# Fitting a minibinder to the small subunit of replication protein A

On the 14 kDa subunit of replication protein A from Wickerhamomyces, the binding site posed a problem of mixed chemistry. Aromatic and aliphatic side chains lay beside arginines and asparagines, so a binder had to cover oily surface without stranding polar groups that need water or a bonding partner.

Target sequence: MADSTPRIDGSLLEQYKNRTVRVIGKVEQIDGSNLKLYTPSDNSNNLSITVSTTPDLEFQQGIWYEIIGRVLDNLTLRAIDIQNFGENINEKAVAGLVKYSNKSSEIFYE

Starting minibinder, 84 residues: MSLDRFIDRMLSNKEVYGLGSNEVLLVIAIAVEMGIKSSQLYDFAREVYEEFMKEKEKRGEEGELSDKTVIRIIKRIAKKYANR

The two are predicted to dock like this:
Amino acid sequence: MADSTPRIDGSLLEQYKNRTVRVIGKVEQIDGSNLKLYTPSDNSNNLSITVSTTPDLEFQQGIWYEIIGRVLDNLTLRAIDIQNFGENINEKAVAGLVKYSNKSSEIFYE
Amino acid sequence: MSLDRFIDRMLSNKEVYGLGSNEVLLVIAIAVEMGIKSSQLYDFAREVYEEFMKEKEKRGEEGELSDKTVIRIIKRIAKKYANR
Repeated sequence: MADSTPRIDGSLLEQYKNRTVRVIGKVEQIDGSNLKLYTPSDNSNNLSITVSTTPDLEFQQGIWYEIIGRVLDNLTLRAIDIQNFGENINEKAVAGLVKYSNKSSEIFYE
Repeated sequence: MSLDRFIDRMLSNKEVYGLGSNEVLLVIAIAVEMGIKSSQLYDFAREVYEEFMKEKEKRGEEGELSDKTVIRIIKRIAKKYANR
């Protein structure tokens, strides 16, 4: 059973349906138990995704998070856990990490 | 160690070095972009963190390092490790 939790952006959600992933993004809007998360991408239009959350996870608009979540069939990310990265995050660094994380799973060995 | 495990470890240790998430993410992104070998990543990150501390000390403890300064320092040190 694969234990890896890959880091992806919104453009990759469809490829990871029913899997647990990590997404780094900035909260743009909160609407009840759903939120809109901006996810940077290296070579495509940056995509905002819908995150389904629970009251025990504290999100704030304008704040960057890494979200561990399950990708649902409707391409919503159901949040399981979060880490707060604060207000000031370099978008190109995020996009690069996603890009190289996916390449590194093929090349980067210990 | 996989890149994802390295990212996790660096983020977990950022407070030991007095670094924010942004600085950690930039260190890692640039390290990978410049092809620093996985066997060198911890030594590289330690040297970068030490240089950040020196720069903050030079500017006083209330000085904040801009993205531009952070990137410049990271790239300068990364050239030592890339060797190519």

Every structure and binding outcome described here was computed, not measured. A script made substitutions in the current lead, meaning the best design so far, beginning with the starting minibinder.

## 1. Binder Ser2 and Leu26

The first design put asparagine in place of Ser2, which grazed target Phe108 and Glu110, and phenylalanine in place of Leu26, which rested against target Asn90 and Ala93. Under these substitutions, predicted affinity moved sharply downward. No reliable binding arrangement emerged, so crowding by the larger ring was only a possibility.

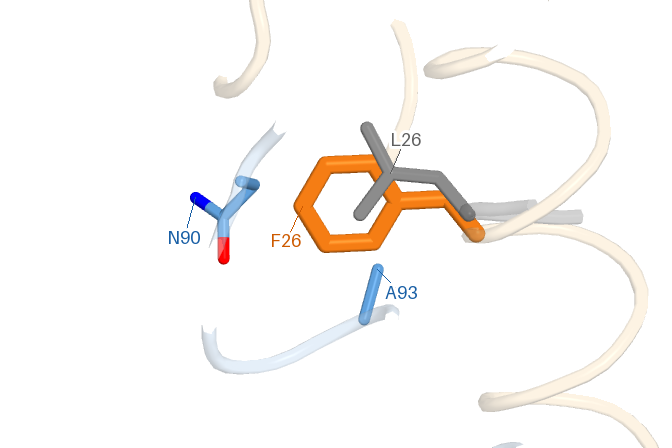
Phenylalanine in place of Leu26 near target Asn90 and Ala93, with the old side chain gray, the new one orange and target residues blue. Only one of the repeated predictions is pictured each time, with dashes for its possible hydrogen bonds; some don't hold up in repeat predictions, and the text doesn't count them.

## 2. Binder Lys14 and Glu33

Tyrosine went in place of Lys14 and aspartate in place of Glu33. The originals only brushed target Gln83 and Tyr100, respectively. Compared with the current lead, this binder showed a large loss of predicted affinity. Tyr14 met target Phe85 and Asp33 hydrogen-bonded to target Tyr100, while binder Ala29 lost target Leu97. These contacts did not readily explain so large a drop.

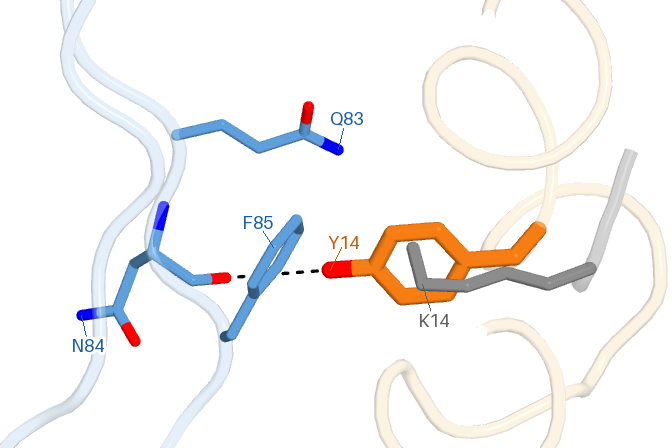
Tyrosine in place of Lys14, with target Gln83, Asn84 and Phe85.

## 3. Binder Leu25, Leu26 and Glu33

This design carried valine in place of Leu25, methionine in place of Leu26 and lysine in place of Glu33. Leu25 had touched target Phe85, Ile89 and Leu97, Leu26 target Asn90 and Ala93, and Glu33, faintly, target Tyr100. With these applied, modelled binding was reduced.

Val25 kept target Phe85 but traded Ile89 and Leu97 for Ala93 and Val94. Met26 kept only target Asn90, Lys33 leaned on target Tyr100, and binder Asp4 lost its hydrogen bonds. Valine's shorter reach may have contributed.

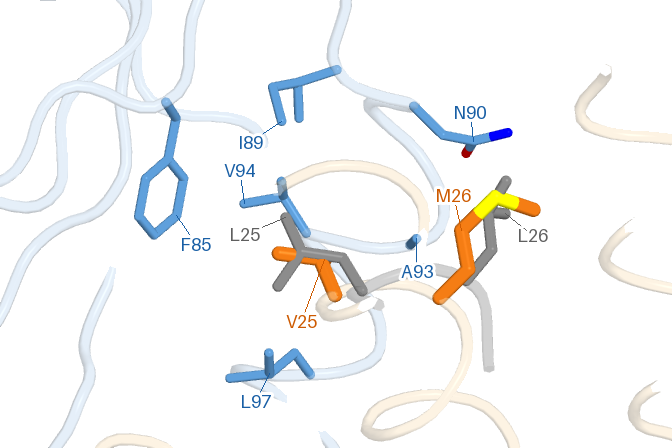
Valine in place of Leu25 and methionine in place of Leu26, with target Phe85, Ile89, Asn90, Ala93 and Leu97.

## 4. Binder Asn22 and Leu41

Serine went in place of Asn22, which lay against target Asn88 and Ile89 and hydrogen-bonded to the Asn90 backbone. Glycine went in place of Leu41, a partner of target Phe108. The variant performed far worse than the current lead in the predictions. Ser22 kept the hydrogen bond but lost target Asn88, and Gly41 made no lasting contact. Glycine's flexibility may also have loosened its helix.

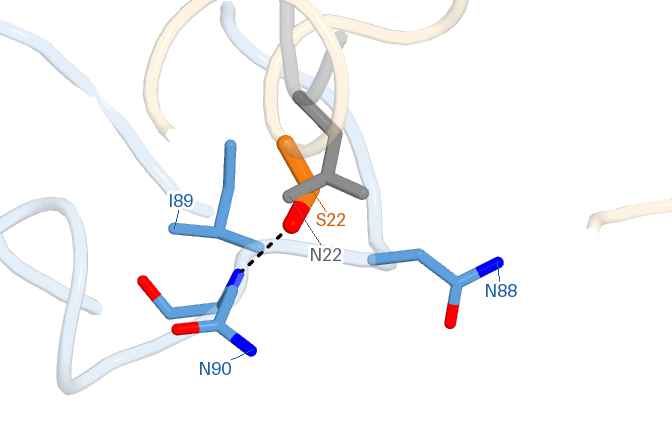
Serine in place of Asn22, with target Asn88, Ile89 and Asn90.

## 5. Binder Leu3 and Glu33

Valine stood in place of Leu3, which nestled against target Tyr100, Ser101 and Phe108, and aspartate in place of Glu33, which skimmed target Tyr100. So edited, the binder was expected to bind less strongly. Asp33 hydrogen-bonded to that tyrosine, but Val3 had no stable contact, suggesting that the new bond could not make up for leucine's packing.

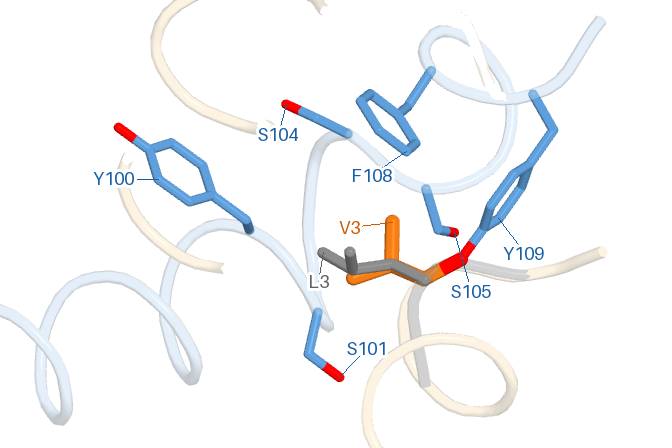
Valine in place of Leu3, with target Tyr100, Ser101 and Phe108.

## 6. Binder Leu25 and Asp67

Glutamate went in place of both Leu25, which sat among target Phe85, Ile89 and Leu97, and Asp67, which hydrogen-bonded to target Asn90. Under this pair, computed affinity fell steeply. The binder could not be placed with confidence. Burying a charge among hydrophobic groups is costly, which made Glu25 the likelier cause.

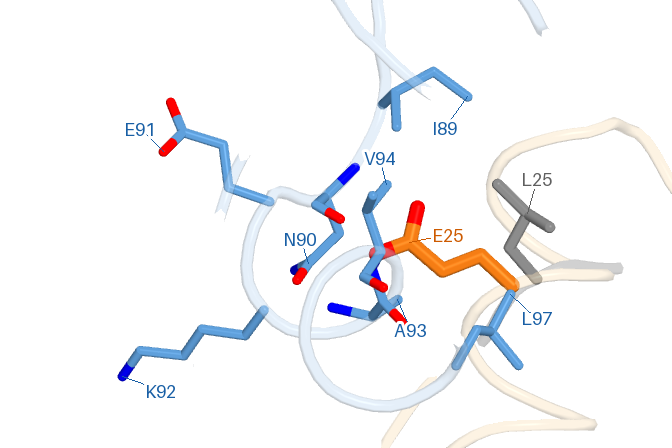
Glutamate in place of Leu25, overlaid on the earlier design's pose, with target Ile89, Ala93, Val94 and Leu97.

## 7. Binder Asn22 and Leu41

Valine went in place of Asn22, which held the target loop from Asn88 to Asn90, and isoleucine in place of Leu41, which contacted target Phe108. Relative to the current lead, the design showed a large predicted loss of affinity. Its position on the target was uncertain. Valine's side chain cannot form hydrogen bonds, a plausible handicap beside that loop.

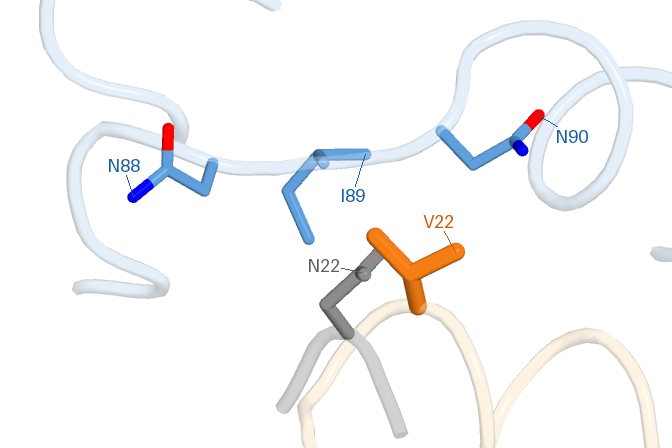
Valine in place of Asn22, with target Asn88, Ile89 and Asn90.

## 8. Binder Met1, Asp4 and Ser38

The substitutions were lysine in place of Met1, glutamine in place of Asp4 and tyrosine in place of Ser38. Met1 had grazed the target's last three residues, and Ser38 had met target Phe108. Asp4 had formed a salt bridge and a backbone hydrogen bond with target Arg7, plus a hydrogen bond to target Ser101. With all three applied, predicted binding was weakened.

Gln4 kept only the bond to target Ser101, while Lys1 and Tyr38 made glancing contacts. Binder Leu25 and Ala29 also slipped off target Leu97, so either polar or hydrophobic losses could have been responsible.

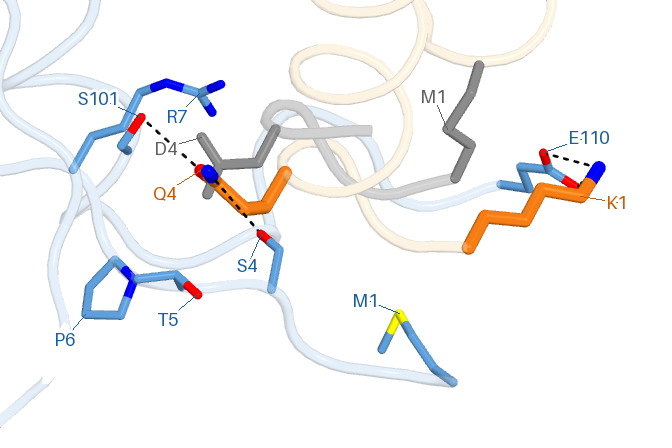
Glutamine in place of Asp4 and lysine in place of Met1, with target Met1, Arg7, Ser101 and Glu110.

## 9. Binder Leu3 and Asn22

Serine went in place of Leu3, the partner of target Tyr100, Ser101 and Phe108, and isoleucine in place of Asn22, which bonded to the target Asn90 backbone. In the calculations, this variant fared much worse than the current lead. No dependable complex formed. Putting a polar group beside aromatic rings and an oily one beside a backbone bonding site may have mismatched both positions.

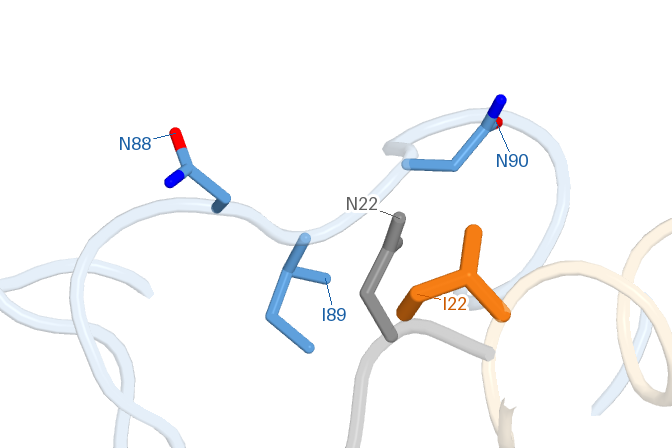
Isoleucine in place of Asn22, with target Asn88, Ile89 and Asn90.

## 10. Binder Asp4, Leu11 and Asn22

This design had alanine in place of Asp4, isoleucine in place of Leu11 and aspartate in place of Asn22. On the target, the originals had engaged Arg7 and Ser101, Phe85, and the Asn88 to Asn90 loop, respectively. Thus altered, the binder was predicted to bind far less strongly. Its placement was too uncertain to reveal a cause, although lost polar bonds were a candidate.

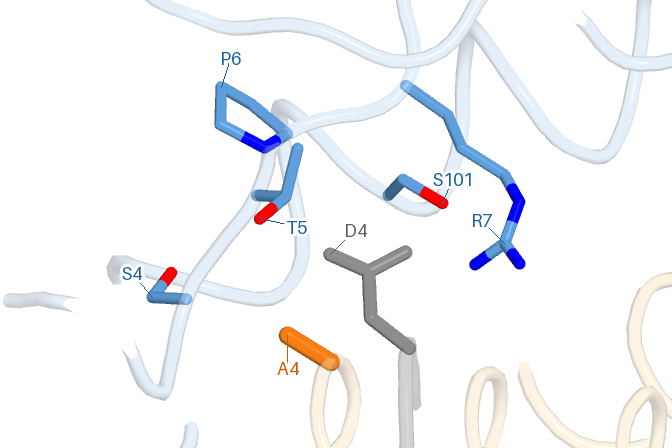
Alanine in place of Asp4, with target Arg7 and Ser101.

## 11. Binder Met1, Ser2 and Ser38

Histidine went in place of Met1, valine in place of Ser2 and tyrosine in place of Ser38. The first two had brushed the target's C-terminal end, and Ser38 had rested on target Phe108. Under these substitutions, predicted affinity hardly moved, and the current lead stayed.

His1 and Val2 formed backbone hydrogen bonds with target Phe108, and His1 also reached target Ser4 and Tyr109. Tyr38 found no steady partner and binder Ala29 lost target Leu97, so gains and losses perhaps cancelled.

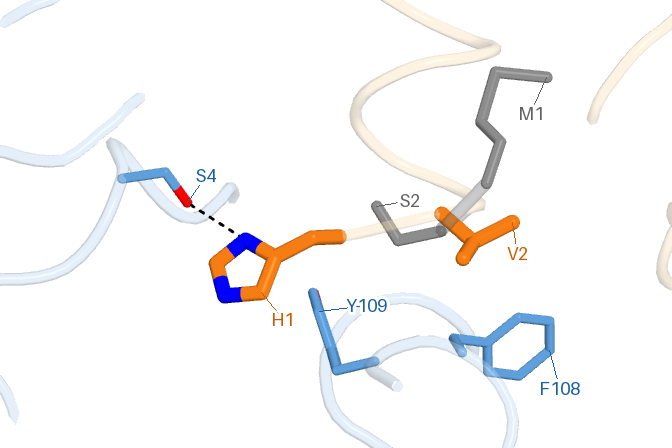
Histidine in place of Met1 and valine in place of Ser2, with the old binder overlaid on the new pose beside target Ser4, Phe108 and Tyr109.

## 12. Binder Asp8 and Leu25

Tryptophan went in place of Asp8, which formed salt bridges with target Arg7 and Arg22 near the like-charged Glu66. Valine went in place of Leu25, which contacted target Phe85, Ile89 and Leu97. Against the current lead, this binder showed a large loss of computed affinity and had no trustworthy pose. Val25 had accompanied a milder decline in design 3, hinting that exchanging the salt bridges for a bulky ring added harm.

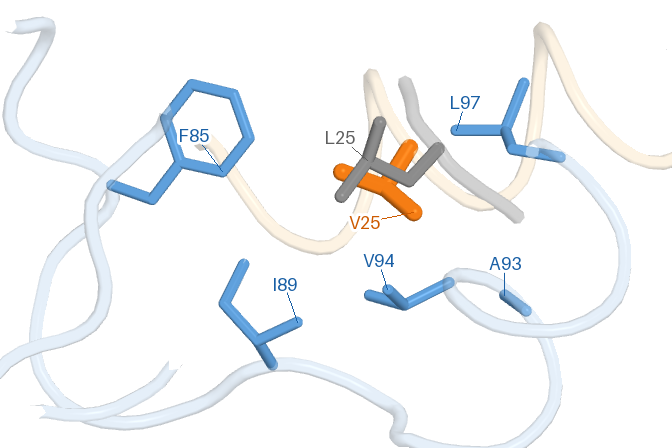
Valine in place of Leu25, with target Phe85, Ile89, Ala93, Val94 and Leu97.

## 13. Binder Asp4, Ala29 and Val32

Asparagine went in place of Asp4, the partner of target Arg7 and Ser101. With it came valine in place of Ala29, which touched target Ala93 and Leu97, and alanine in place of Val32, which touched target Tyr100. With these applied, predicted binding was enhanced, and this design became the current lead.

Asn4 hydrogen-bonded to target Arg7 without a salt bridge. Val29 spanned target Ala93, Gly96 and Tyr100, and Ala32 still met that tyrosine, though binder Leu25 and Ile28 lost packing against target Leu97. Shifting bulk by one helical turn may have improved the fit, but no substitution was tested alone.

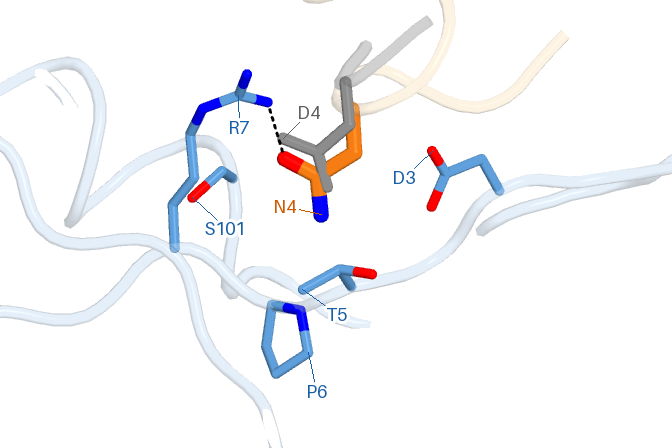
Asparagine in place of Asp4, with target Thr5, Pro6, Arg7 and Ser101.

## 14. Binder Asn4, Arg5 and Ile7

Tyrosine went in place of both Asn4, which bonded to target Arg7, and Arg5, which skimmed target Ala2 and Asp3. Glutamine went in place of Ile7, which lay against target Arg7 and Leu97. The variant was predicted to perform worse than the current lead. None of the new side chains made more than slight contact, and binder Asp8 lost its salt bridge to target Arg22, suggesting a loosened first helix.

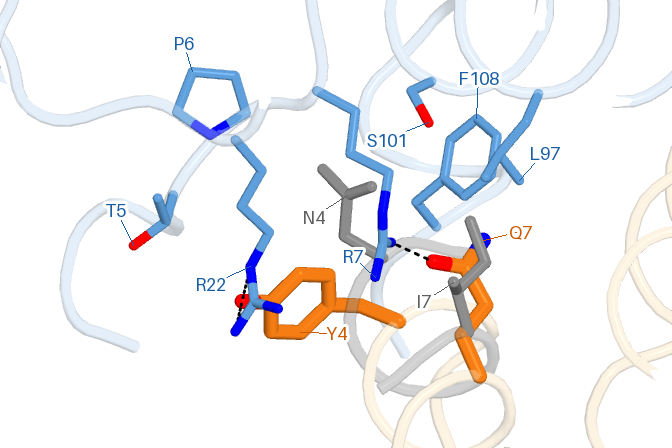
Tyrosine in place of Asn4 and glutamine in place of Ile7, with target Thr5, Arg7, Arg22, Leu97 and Phe108.

## 15. Binder Met1 and Leu25

Leucine stood in place of Met1, which grazed target Tyr109, and threonine in place of Leu25, which pressed on target Phe85 and Ile89. Edited this way, the binder was expected to hold the target less strongly. Leu1 remained peripheral, Thr25 shifted to target Ala93 and Leu97, and binder Ile7 lost target Arg7. Position 25 again appeared to prefer a longer hydrophobic side chain.

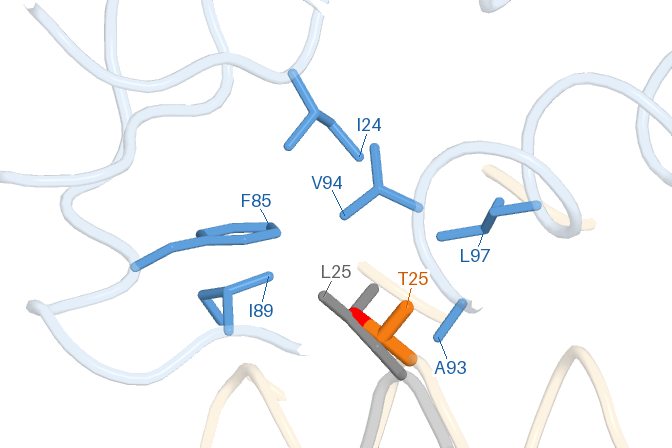
Threonine in place of Leu25, with target Phe85, Ile89, Ala93 and Leu97.

## 16. Binder Arg5 and Asp67

Leucine went in place of Arg5, which brushed target Ala2 and Asp3, and glutamine in place of Asp67, which hydrogen-bonded to target Asn90. Under these substitutions, modelled affinity moved downward. Gln67 kept that bond, Leu5 had no lasting contact, and binder Asn4 lost its backbone hydrogen bond with target Arg7. These small shifts left the decline largely unexplained.

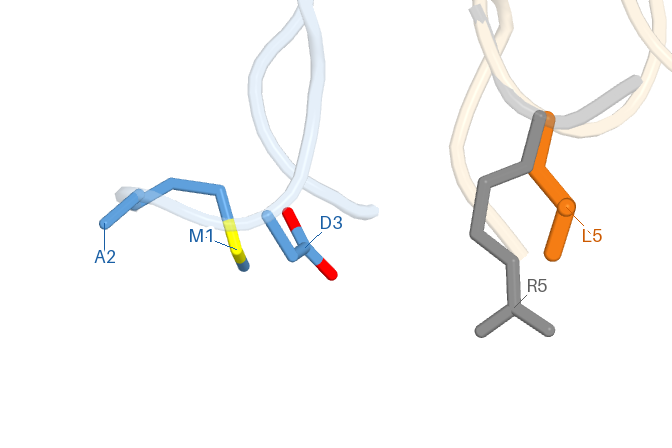
Leucine in place of Arg5, with target Met1, Ala2 and Asp3.

## 17. Binder Ile7 and Leu11

Phenylalanine went in place of Ile7, which touched target Arg7 and Leu97, and methionine in place of Leu11, which touched target Phe85. Compared with the current lead, this binder showed a gain in predicted affinity, and both substitutions were carried forward.

Phe7 kept isoleucine's partners and added target Phe85, which Met11 also contacted. Binder Leu25 left that ring and gained target Ala93, Val94 and Leu97. Together, the aromatic ring and flexible methionine probably filled the hydrophobic patch more completely.

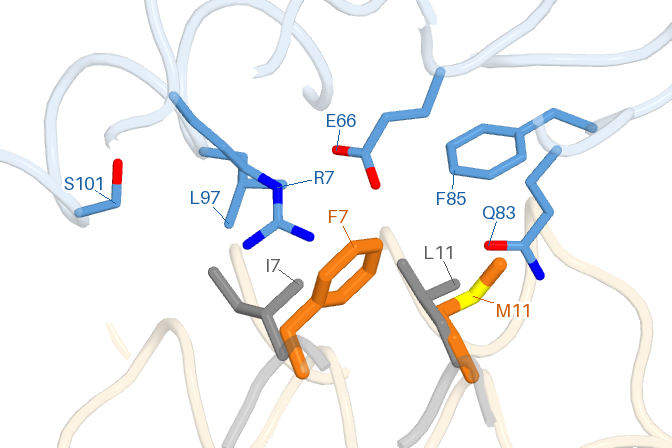
Phenylalanine in place of Ile7 and methionine in place of Leu11, with target Arg7, Phe85 and Leu97.

## 18. Binder Ile28 and Ser38

Threonine went in place of Ile28, by now only grazing target Leu97, and lysine in place of Ser38, which no longer had a steady partner. With both applied, computed binding was enhanced, and the design became the current lead. Thr28 still grazed that leucine and Lys38 remained unengaged, although binder Leu3 regained target Ser101. Direct contacts did not account for the gain.

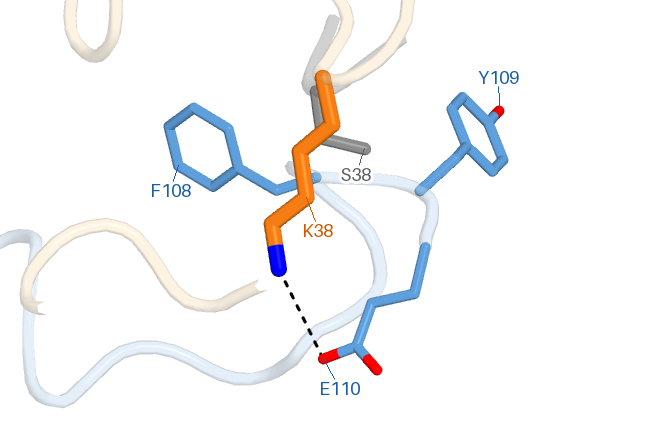
Lysine in place of Ser38, with target Phe108, Tyr109 and Glu110.

## 19. Binder Lys14 and Thr69

Arginine went in place of Lys14 and isoleucine in place of Thr69, neither of which consistently touched the target. The variant performed about on par with the current lead in the predictions and was not kept. Arg14 merely brushed target Gln83 and Asn84, and Ile69 made no stable contact, so both positions were probably peripheral.

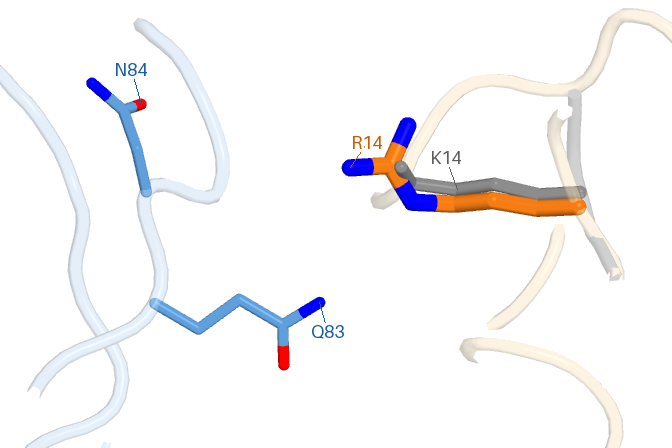
Arginine in place of Lys14, with target Gln83 and Asn84.

## What this target wants from a binder

Design 18 was the best overall, with a confidently modelled interface and far better predicted binding than the start. It had acquired Asn4, Phe7, Met11, Thr28, Val29, Ala32 and Lys38.

Final sequence: MSLNRFFDRMMSNKEVYGLGSNEVLLVTVIAAEMGIKKSQLYDFAREVYEEFMKEKEKRGEEGELSDKTVIRIIKRIAKKYANR

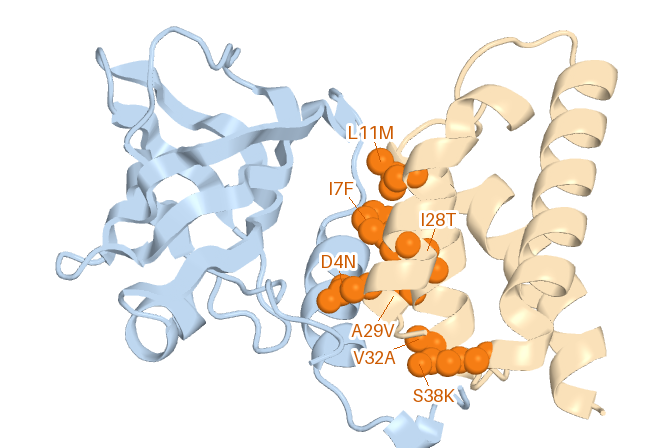
The whole final complex, with the target pale blue, the binder pale orange and side chains that differ from the start as orange spheres.

The predictions favored a hydrophobic center supplied by the binder's first two helices. Aromatic Phe7 and flexible Met11 covered target Phe85, while Leu25 and Leu26 met the target helix around Ala93. Compact Val29, small Ala32 and the longer Leu3 gathered around target Tyr100.

Around that center, they favored short polar side chains: binder Asn4 bonding to target Arg7, acidic Asp8 pairing with target Arg7 and Arg22, and binder Asn22 and Asp67 bonding to target Asn90.

They disfavored designs that shortened binder Leu3 or Leu25, made either polar, replaced Asn22 or exchanged Asp8 for a bulky ring, and extra contacts at the rim did not ensure a gain. Because substitutions always came in groups, each of these preferences remained an inference.